Target, a DUF3179 domain-containing protein from Bryobacterales (possibly a single domain of it): MKPHRRTFLALLLGAPWAALPAERSARGTLTMAGGRPALRTPAGALVYPSGDEPTMGVLRDQRLLGFDMELMGAFTSPDRFTVNPIHTRSIFVHRDGKRLMVTYWCDVCAIRTYTPGKCWCCQEETALDLREKDDAP

Starting binder, a nanobody (VHH) of 118 residues: QVQLVETGGGLVQPGGSLKLSCAASGSILSFDNVGWYRQAPGKQRELVATMFSGGRTFSEDSVKGRFTISRDNAKNTVYLQMNSLKPEDTAVYYCNALRTRRGSVNYWGQGTQVTVSS

Predicted structure:
């Protein structure tokens, strides 16, 4: 039996936990195309990420250009990707066989953040700090 | 006060070459990166190539294999060697230096015109 239309939105709405789409990844070298950040995939195609202002602040950080990046979220079209706003789960650099979180560190105040900008404590600009996700206590 | 001075622009035929220079008034290693943007008439300024203080480079896809960024730390100068020039490379080329220490600031030069035309 092949019900043509009942596999659409109604099934997704009627099964709240089982209907949520799986989070996807976009992987590529961070570049600029048309004045916007983009990922160049290994096949040479461009994927254009979008997200909230803090997310786009990370993706526009020039210090990340040329790194092999992995973003978690969802494709809205074959070349458009919406990034999950929780950066500890959604923005990674792959380097030397390691999957590194993009973080920002203030040496003066010993504060870690996940977007570029000034430390709220001392007003010095935070440094880019690529680090493995902390699994140790 | 940081000053960036571009030189080396000009008129060149398609397939030709130019070398741009950006001389900085202080150490280029004090910046996170120093590099080049360009702006063609009626278009937004776009990144062309940049070099980070540790020596790593980045170039936009349309210039890879044709443009090479290099530096001379003793002269506080960053270079852009442009080969196999095309009419679409016609633009004003601006030197840019990013410093994120003591606030995120982009410093800009005055620009140098590059025209690729028969």
């Amino acid at each position: 039996m092949k019900p043509h239309r009942r596999t659409f939105l109604a099934l997704l709405l009627g099964a709240p936990w089982a209907a949520l789409p799986a989070e996807r990844s976009a992987r590529g070298t961070l570049t600029m195309a048309g004045g916007r950040p983009a990922l160049r995939t290994p096949a040479g195609a461009l994927v254009y990420p979008s997200g909230d202002e803090p997310t786009m602040g990370v993706l526009r950080d020039q210090r990340l250009l040329g790194f092999d990046m992995e973003l978690m979220g969802a494709f809205t079209s074959p070349d458009r990707f919406t990034v999950n706003p929780i950066h500890t789960r959604s923005i990674f650099v792959h380097r030397d066989g390691k999957r590194l979180m993009v973080t920002y560190w203030c040496d003066v105040c010993a504060i870690r953040t996940y977007t570029p900008g000034k430390c709220w404590c001392c007003q010095e600009e935070t440094a880019l700090d690529l680090r493995e996700k902390d699994d140790a206590p | 006060q940081v000053q960036l001075v571009e030189t080396g622009g000009g008129l060149v035929q398609p397939g030709g070459s130019l070398k741009l220079s950006c001389a900085a008034s202080g150490s280029i290693l004090s910046f996170d990166n120093v590099g080049w943007y360009r702006q063609a008439p009626g278009k937004q300024r776009e990144l062309v190539a940049t070099m980070f203080s540790g020596g790593r480079t980045f170039s936009e896809d349309s210039v890879k294999g044709r443009f090479t960024i290099s530096r001379d730390n003793a002269k506080n100068t960053v270079y852009l060697q442009m080969n196999s020039l095309k009419p679409e490379d016609t633009a004003v080329y601006y030197c840019n230096a990013l410093r994120t220490r003591r606030g995120s600031v982009n410093y800009w030069g005055q620009g140098t015109q590059v025209t690729v035309s028969s």

The site on the target brings together a helical stretch bearing Gln62 and Arg63, the neighbouring Leu65, Gly66 and Phe67, a patch around Thr31, Met32 and Arg40, and an acidic area that includes Asp107, Glu124 and Glu125. Residues are numbered sequentially along each chain, so the nanobody's positions follow no antibody numbering scheme.

In the starting model, the binder's Tyr37, Phe52 and Leu98 gather around the target's Gln62, while its Asp32 and Phe52 meet the target's Arg63. From CDR2, Arg56 hydrogen bonds to the target backbone and Phe58 lies against the target's Thr31, Leu65 and Gly66. In the framework, the binder's Asp61 forms a salt bridge with the target's Arg40.

Every structure and effect described here comes from a computed model of the complex, with nothing measured in the lab. Each round makes a mutation in the parent sequence, the best design up to that point, and is judged against it.

The first round changes Thr100 to Trp in CDR3, and predicted binding is stronger. Threonine rested against the target's Glu125, whereas the much larger tryptophan lies against the target's Gln62 and Arg63. Its flat ring suits such neighbours, since amide and guanidinium groups both stack well on aromatic surfaces.

The surrounding contacts shift too. The binder's Asp32 and Leu98 no longer pack on Arg63 and Gln62, respectively, but its Arg101 gains a salt bridge to the target's Asp107, along with packing against Glu125 and a hydrogen bond to that residue's backbone. The benefit may come from the ring, the new footing of Arg101, or both. Trp100 joins the parent sequence.

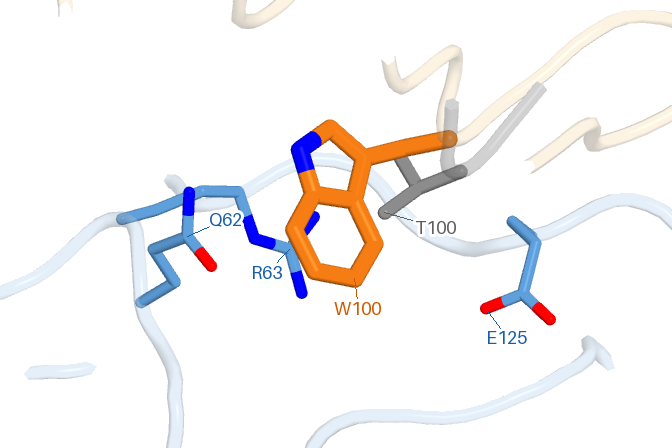
Thr100 to Trp beside the target's Gln62, Arg63 and Glu125, with the old side chain in gray, the new one in orange and target residues in blue. Dashes in these pictures mark polar contacts in a single prediction; a bond that most other predictions lack is treated as absent in the text.

Round two takes the binder's Arg101 to Asn, which is expected to reduce affinity sharply. In the parent, this arginine pairs with the target's Asp107, bonds to the backbone of Glu125 and lies along Glu125 and Ala127. Asparagine is short and neutral, so it plausibly lacks both the reach and the charge for that job. The model finds no reliable placement for this variant, and arginine stays.

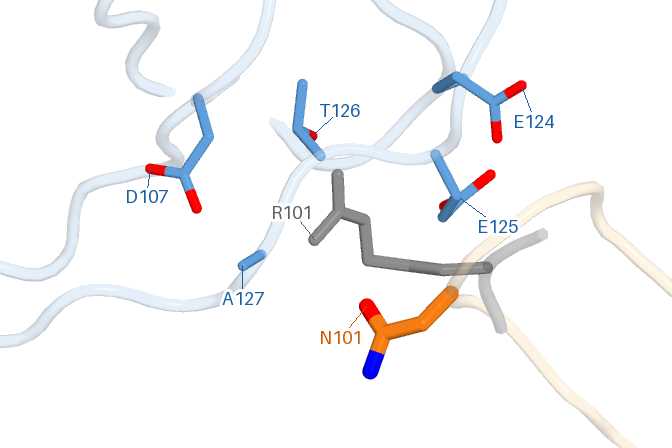
Arg101 to Asn, shown with the target's Asp107 and Glu124 through Ala127.

With Arg101 to Met in round three, predicted binding is much weaker. Methionine is long and flexible enough to keep the packing against the target's Glu125 and Ala127, but the salt bridge and the backbone hydrogen bond disappear. This suggests that filling the space is not enough and that the charged tip of arginine does much of the work.

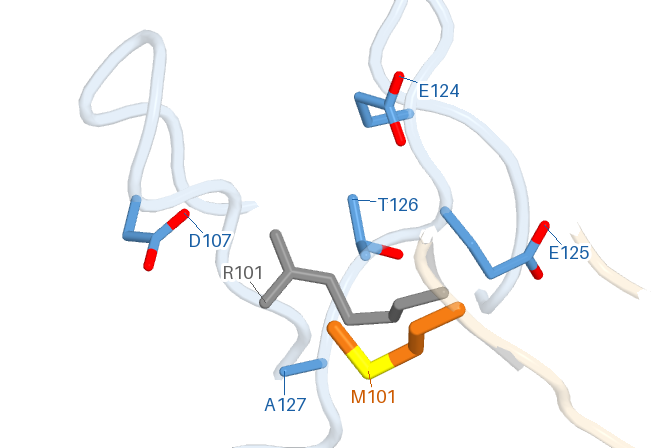
Arg101 to Met among the target's Asp107, Glu125, Ala127 and nearby residues.

Round four, Gly103 to Pro in CDR3, is expected to enhance affinity. The glycine only grazes the target's Glu124, and the proline makes no consistent contact at all, so the contacts do not explain the gain. One possibility is loop shape: glycine allows many backbone conformations and proline very few, which could help hold the preceding residues in a useful arrangement. Pro103 is carried forward alongside Trp100.

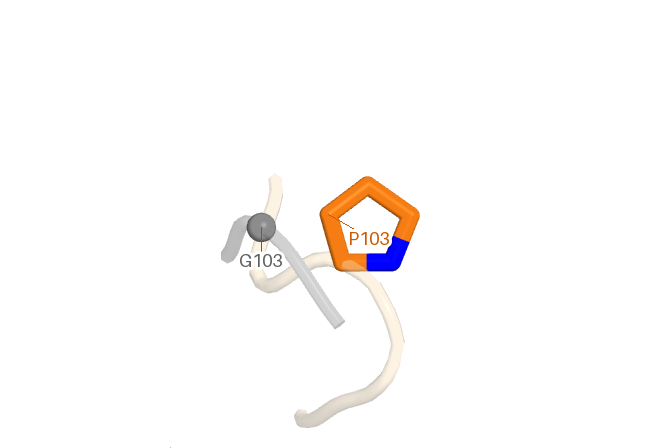
Gly103 to Pro, with no target residue near enough to be drawn.

Round five tries Arg101 to Met again, now with Pro103 in place, and predicted binding falls steeply. As before, methionine keeps its contact with the target's Glu125 and Ala127 while giving up the polar bonds. Elsewhere, the binder's Phe58 picks up the target's Met32, and its Arg56 slips off Phe67. The proline does not appear to make Arg101 any more dispensable.

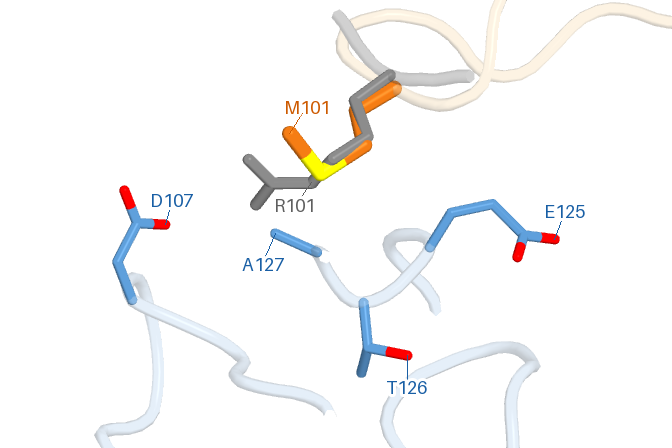
Arg101 to Met in the Pro103 background, with the target's Asp107, Glu125, Thr126 and Ala127.

In round six, Asn106 to His leaves predicted binding essentially unchanged. The position lies toward the end of CDR3, and neither side chain keeps up a contact with the target, which fits the neutral result. The parent sequence retains Asn106.

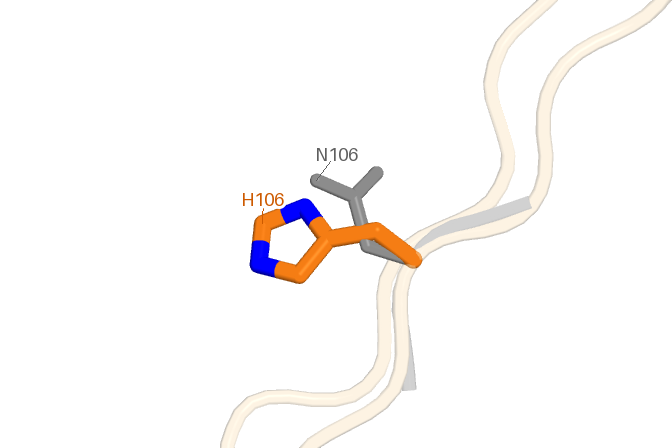
Asn106 to His, with no target residue close enough to show.

Round seven moves to CDR2 with Arg56 to Ser, and the expected affinity drops a long way. The arginine hydrogen bonds to the backbone of the target's Arg63 and Leu65 and rests on Phe67. A guanidinium group is well suited to bridging exposed backbone carbonyls, and serine is probably far too short to substitute. The variant has no dependable modelled pose, so Arg56 remains.

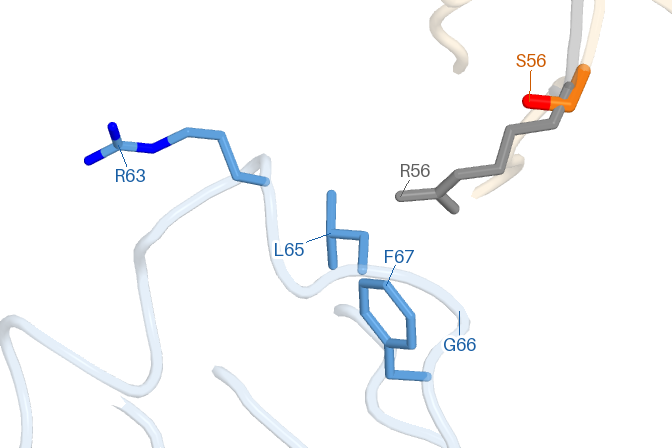
Arg56 to Ser next to the target's Arg63, Leu65, Gly66 and Phe67.

Predicted binding is far weaker for round eight's mutation, Arg101 to His. Histidine still touches the target's Glu125 and Ala127, but it is shorter than arginine and mostly uncharged at neutral pH, and it makes neither the salt bridge nor the backbone bond. The disturbance reaches CDR2 as well: the binder's Phe52 loses the target's Gln62, and its Arg56 loses both Phe67 and the bond to the Arg63 backbone. Arg101 may therefore help seat the whole nanobody.

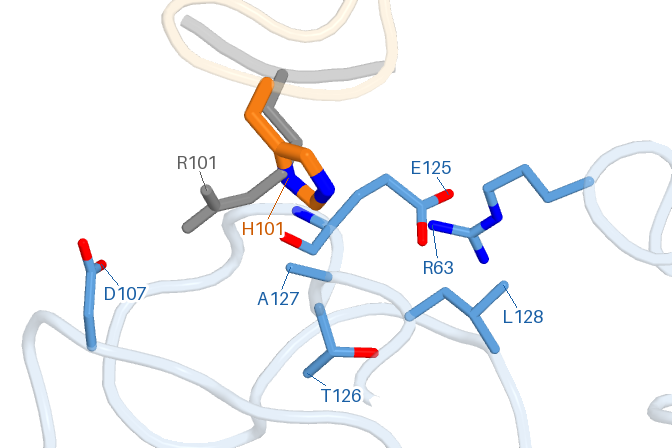
Arg101 to His, drawn with the target's Arg63, Asp107 and Glu125 through Leu128.

Round nine changes Asn33 to Ile in CDR1 and is expected to reduce affinity. Both side chains just brush the target's Gln62, and the binder's Trp100 even gains contact with the target's Glu125, so the contacts offer no clear cause. A branched, nonpolar residue may simply suit the local loop structure less well than asparagine, which is retained.

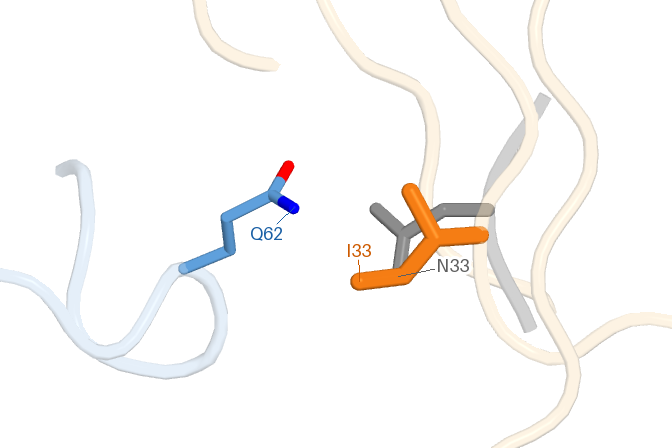
Asn33 to Ile near the target's Gln62.

In round ten, Arg102 to Asp makes predicted binding much weaker. Like its CDR3 neighbour Arg101, this arginine forms a salt bridge with the target's Asp107 in the parent. Aspartate removes that attraction and would bring a negative charge toward an already acidic surface. The model cannot place the variant with confidence, so repulsion is a likely explanation rather than something seen in a structure. Arg102 stays.

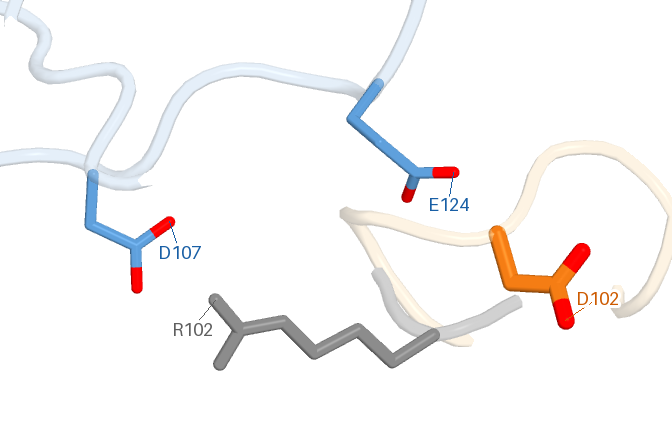
Arg102 to Asp, with the variant laid onto the parent's pose beside the target's Asp107 and Glu124.

Trp100 to Glu, in round eleven, lowers the expected affinity. Glutamate might seem a natural partner for the target's Arg63, and it does lie against that residue, as tryptophan does in the parent. It forms no salt bridge there, however, and its charge ends up close to the target's Glu125. That repulsion and the loss of the broad ring probably outweigh some added packing between the binder's Asp61 and the target's Arg40. The parent keeps Trp100.

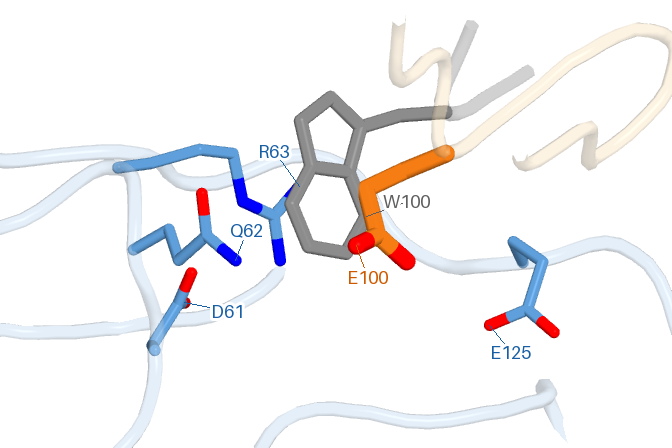
Trp100 to Glu with the target's Asp61, Gln62, Arg63 and Glu125.

Round twelve swaps Phe52 to Val in CDR2, at a large cost to predicted binding. The phenylalanine ring lies against the target's Gln62 and Arg63, while valine makes no lasting contact with the target. Valine is also hydrophobic, but it seems too small to span the gap. A new contact between the binder's Phe58 and the target's Met32 does not make up the difference.

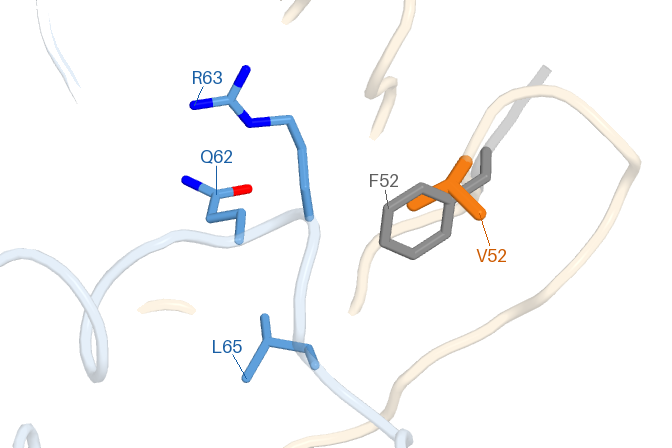
Phe52 to Val facing the target's Gln62, Arg63 and Leu65.

For Leu98 to Tyr in round thirteen, predicted binding is weaker. At this position near the start of CDR3, both leucine and tyrosine make only glancing contact with the target's Gln62, which leaves the decline unexplained. The bulky ring adds no real packing and may be awkward to accommodate at the base of the loop. The mutation is dropped.

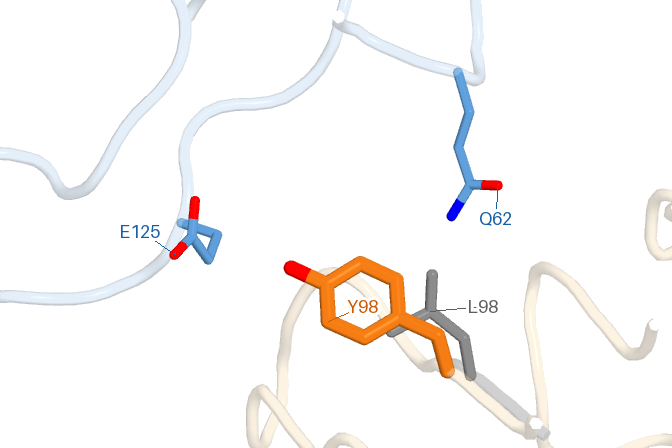
Leu98 to Tyr, shown with the target's Gln62 and Glu125.

Round fourteen, Arg101 to Thr, is expected to reduce affinity greatly. The short, branched threonine holds on to none of arginine's contacts with the target's Asp107, Glu125 and Ala127. As with histidine, CDR2 loosens too, with the binder's Phe52 leaving the target's Gln62 and its Arg56 losing the bond to the Arg63 backbone. A small polar group appears to be no replacement for a long, charged one.

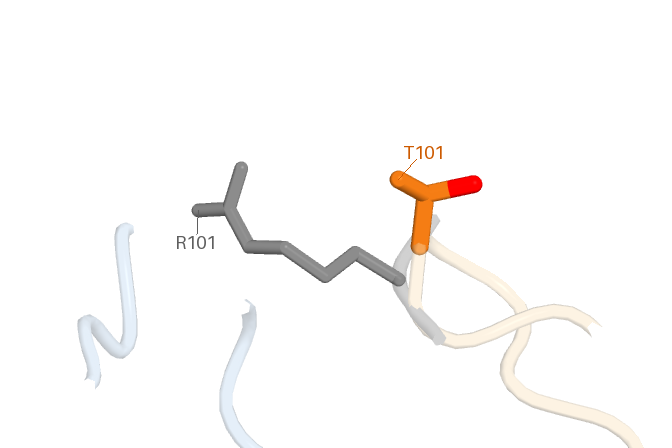
Arg101 to Thr, with the old binder laid onto the new pose and no target residue close enough to be drawn.

Round fifteen changes Asn33 to Asp, and predicted binding is far weaker. No trustworthy pose emerges, and the asparagine's light touch on the target's Gln62 hardly accounts for so large an effect. Aspartate has nearly the same shape, so its charge or altered hydrogen bonding may be responsible. Taken with the isoleucine result, this hints that the neutral amide has a structural role in the binder, and Asn33 stays.

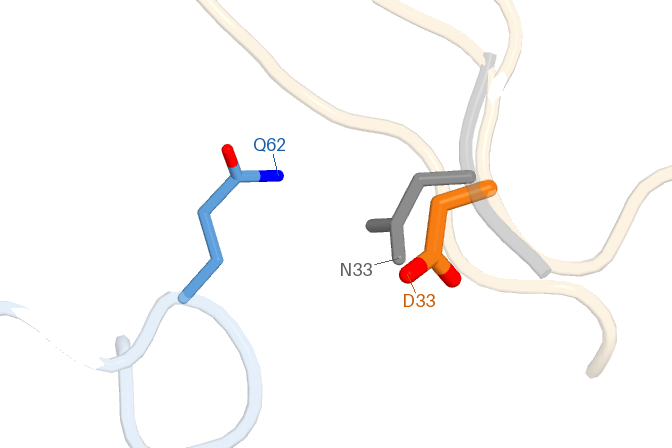
Asn33 to Asp, with the variant superposed on the parent's pose near the target's Gln62.

With Phe52 to Leu in round sixteen, the expected affinity falls sharply. Leucine is larger than valine, yet it only skims the target's Gln62 and Leu65, where phenylalanine sat firmly on Gln62 and Arg63. The binder's Arg56 also loses its bond to the Arg63 backbone, although Phe58 again reaches the target's Met32. Both aliphatic replacements point to a need for the size and flat face of an aromatic ring, so Phe52 is kept.

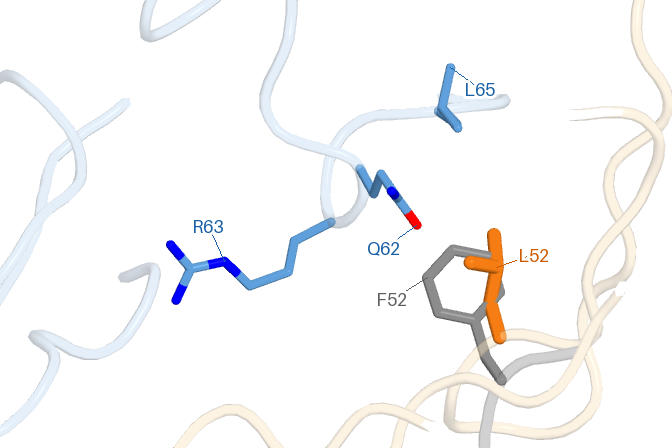
Phe52 to Leu beside the target's Gln62, Arg63 and Leu65.

Round seventeen makes the conservative mutation Arg101 to Lys, and predicted binding is weaker, though by less than with the other replacements here. Lysine preserves the salt bridge to the target's Asp107 but loses the bond to the Glu125 backbone and the packing on Glu125 and Ala127. Positive charge thus seems to supply part of this position's value, with the rest coming from arginine's broad, planar tip, which can engage several partners at once. Arg101 remains in the parent sequence.

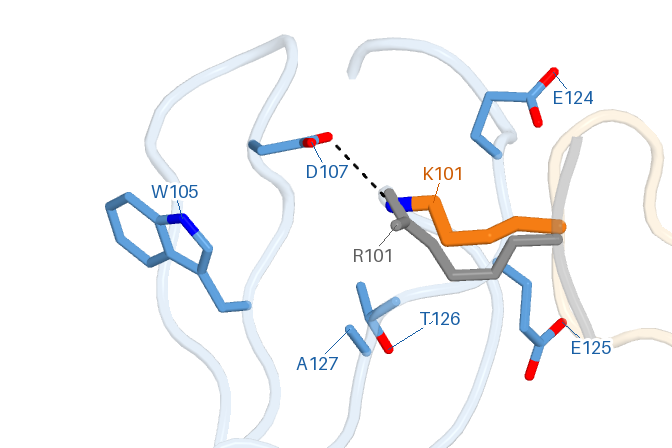
Arg101 to Lys with the target's Trp105, Asp107 and Glu124 through Ala127.

Round eighteen changes Leu98 to Arg, which is expected to enhance affinity. The leucine only grazed the target's Gln62, and the arginine has no persistent target contact, so direct interactions do not explain the improvement. The binder's Phe58 gains the target's Met32, but that also happens in variants that fare poorly. Extra positive charge may favor CDR3's approach to the acidic patch from a distance, something the neutral tyrosine could not offer. Arg98 is kept.

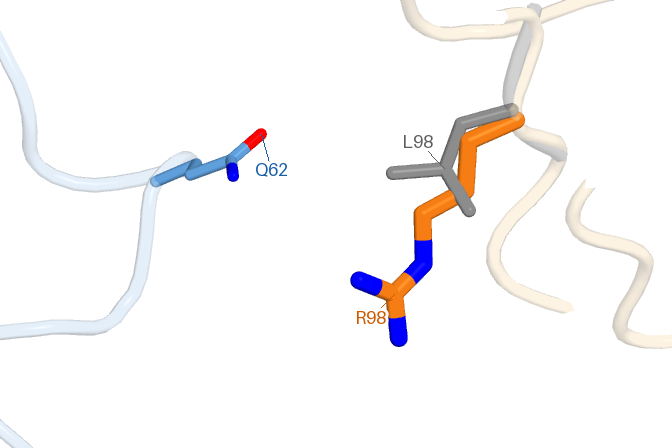
Leu98 to Arg near the target's Gln62.

The best design overall combines Thr100 to Trp, Gly103 to Pro and Leu98 to Arg, all in CDR3. Its predicted binding is much stronger than that of the starting nanobody, although the modelled interface carries only moderate confidence.

Final sequence: QVQLVETGGGLVQPGGSLKLSCAASGSILSFDNVGWYRQAPGKQRELVATMFSGGRTFSEDSVKGRFTISRDNAKNTVYLQMNSLKPEDTAVYYCNARRWRRPSVNYWGQGTQVTVSS

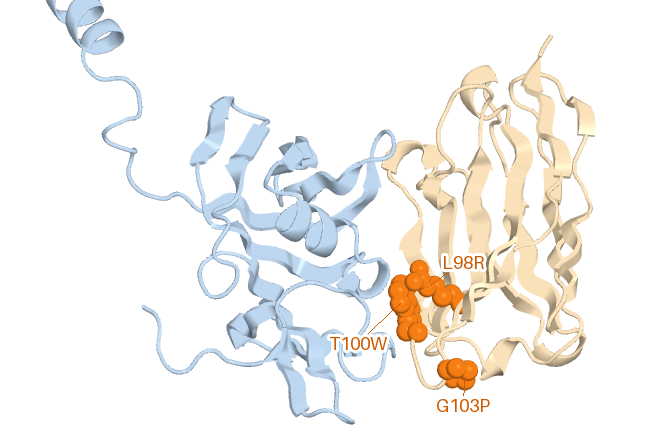
The whole final complex, with the target in pale blue, the binder in pale orange and the side chains that differ from the start as orange spheres.

For this target, the predictions favor a positively charged CDR3 facing the acidic patch. The binder's Arg101 and Arg102 both pair with the target's Asp107, with Arg101 also holding Glu125 and Ala127, and the backbone of Arg102 bonding to Glu124. Around the target's Gln62 and Arg63, the preference is for aromatic rings at binder positions 52 and 100, with Arg56 reaching the backbone of the target's Arg63 and Leu65.

The rest of the modelled interface was never varied, so its preferences are less certain. The binder's Tyr37 hydrogen bonds to the target's Gln62, and Phe58 covers the target's Thr31, Met32 and Leu65. The binder's Glu46, Glu60 and Asp61 meet the target's stretch from Met32 to Gly35, with that aspartate also pairing with the target's Arg40.

Away from firm contact, the predictions favor Arg98, Pro103 and the original Asn33 in the binder, perhaps for reasons of overall charge and loop shape. They argue against acidic residues at positions 33, 100 and 102, isoleucine at 33, tyrosine at 98, smaller aliphatic side chains at 52, shortening Arg56, and replacing Arg101, even with lysine.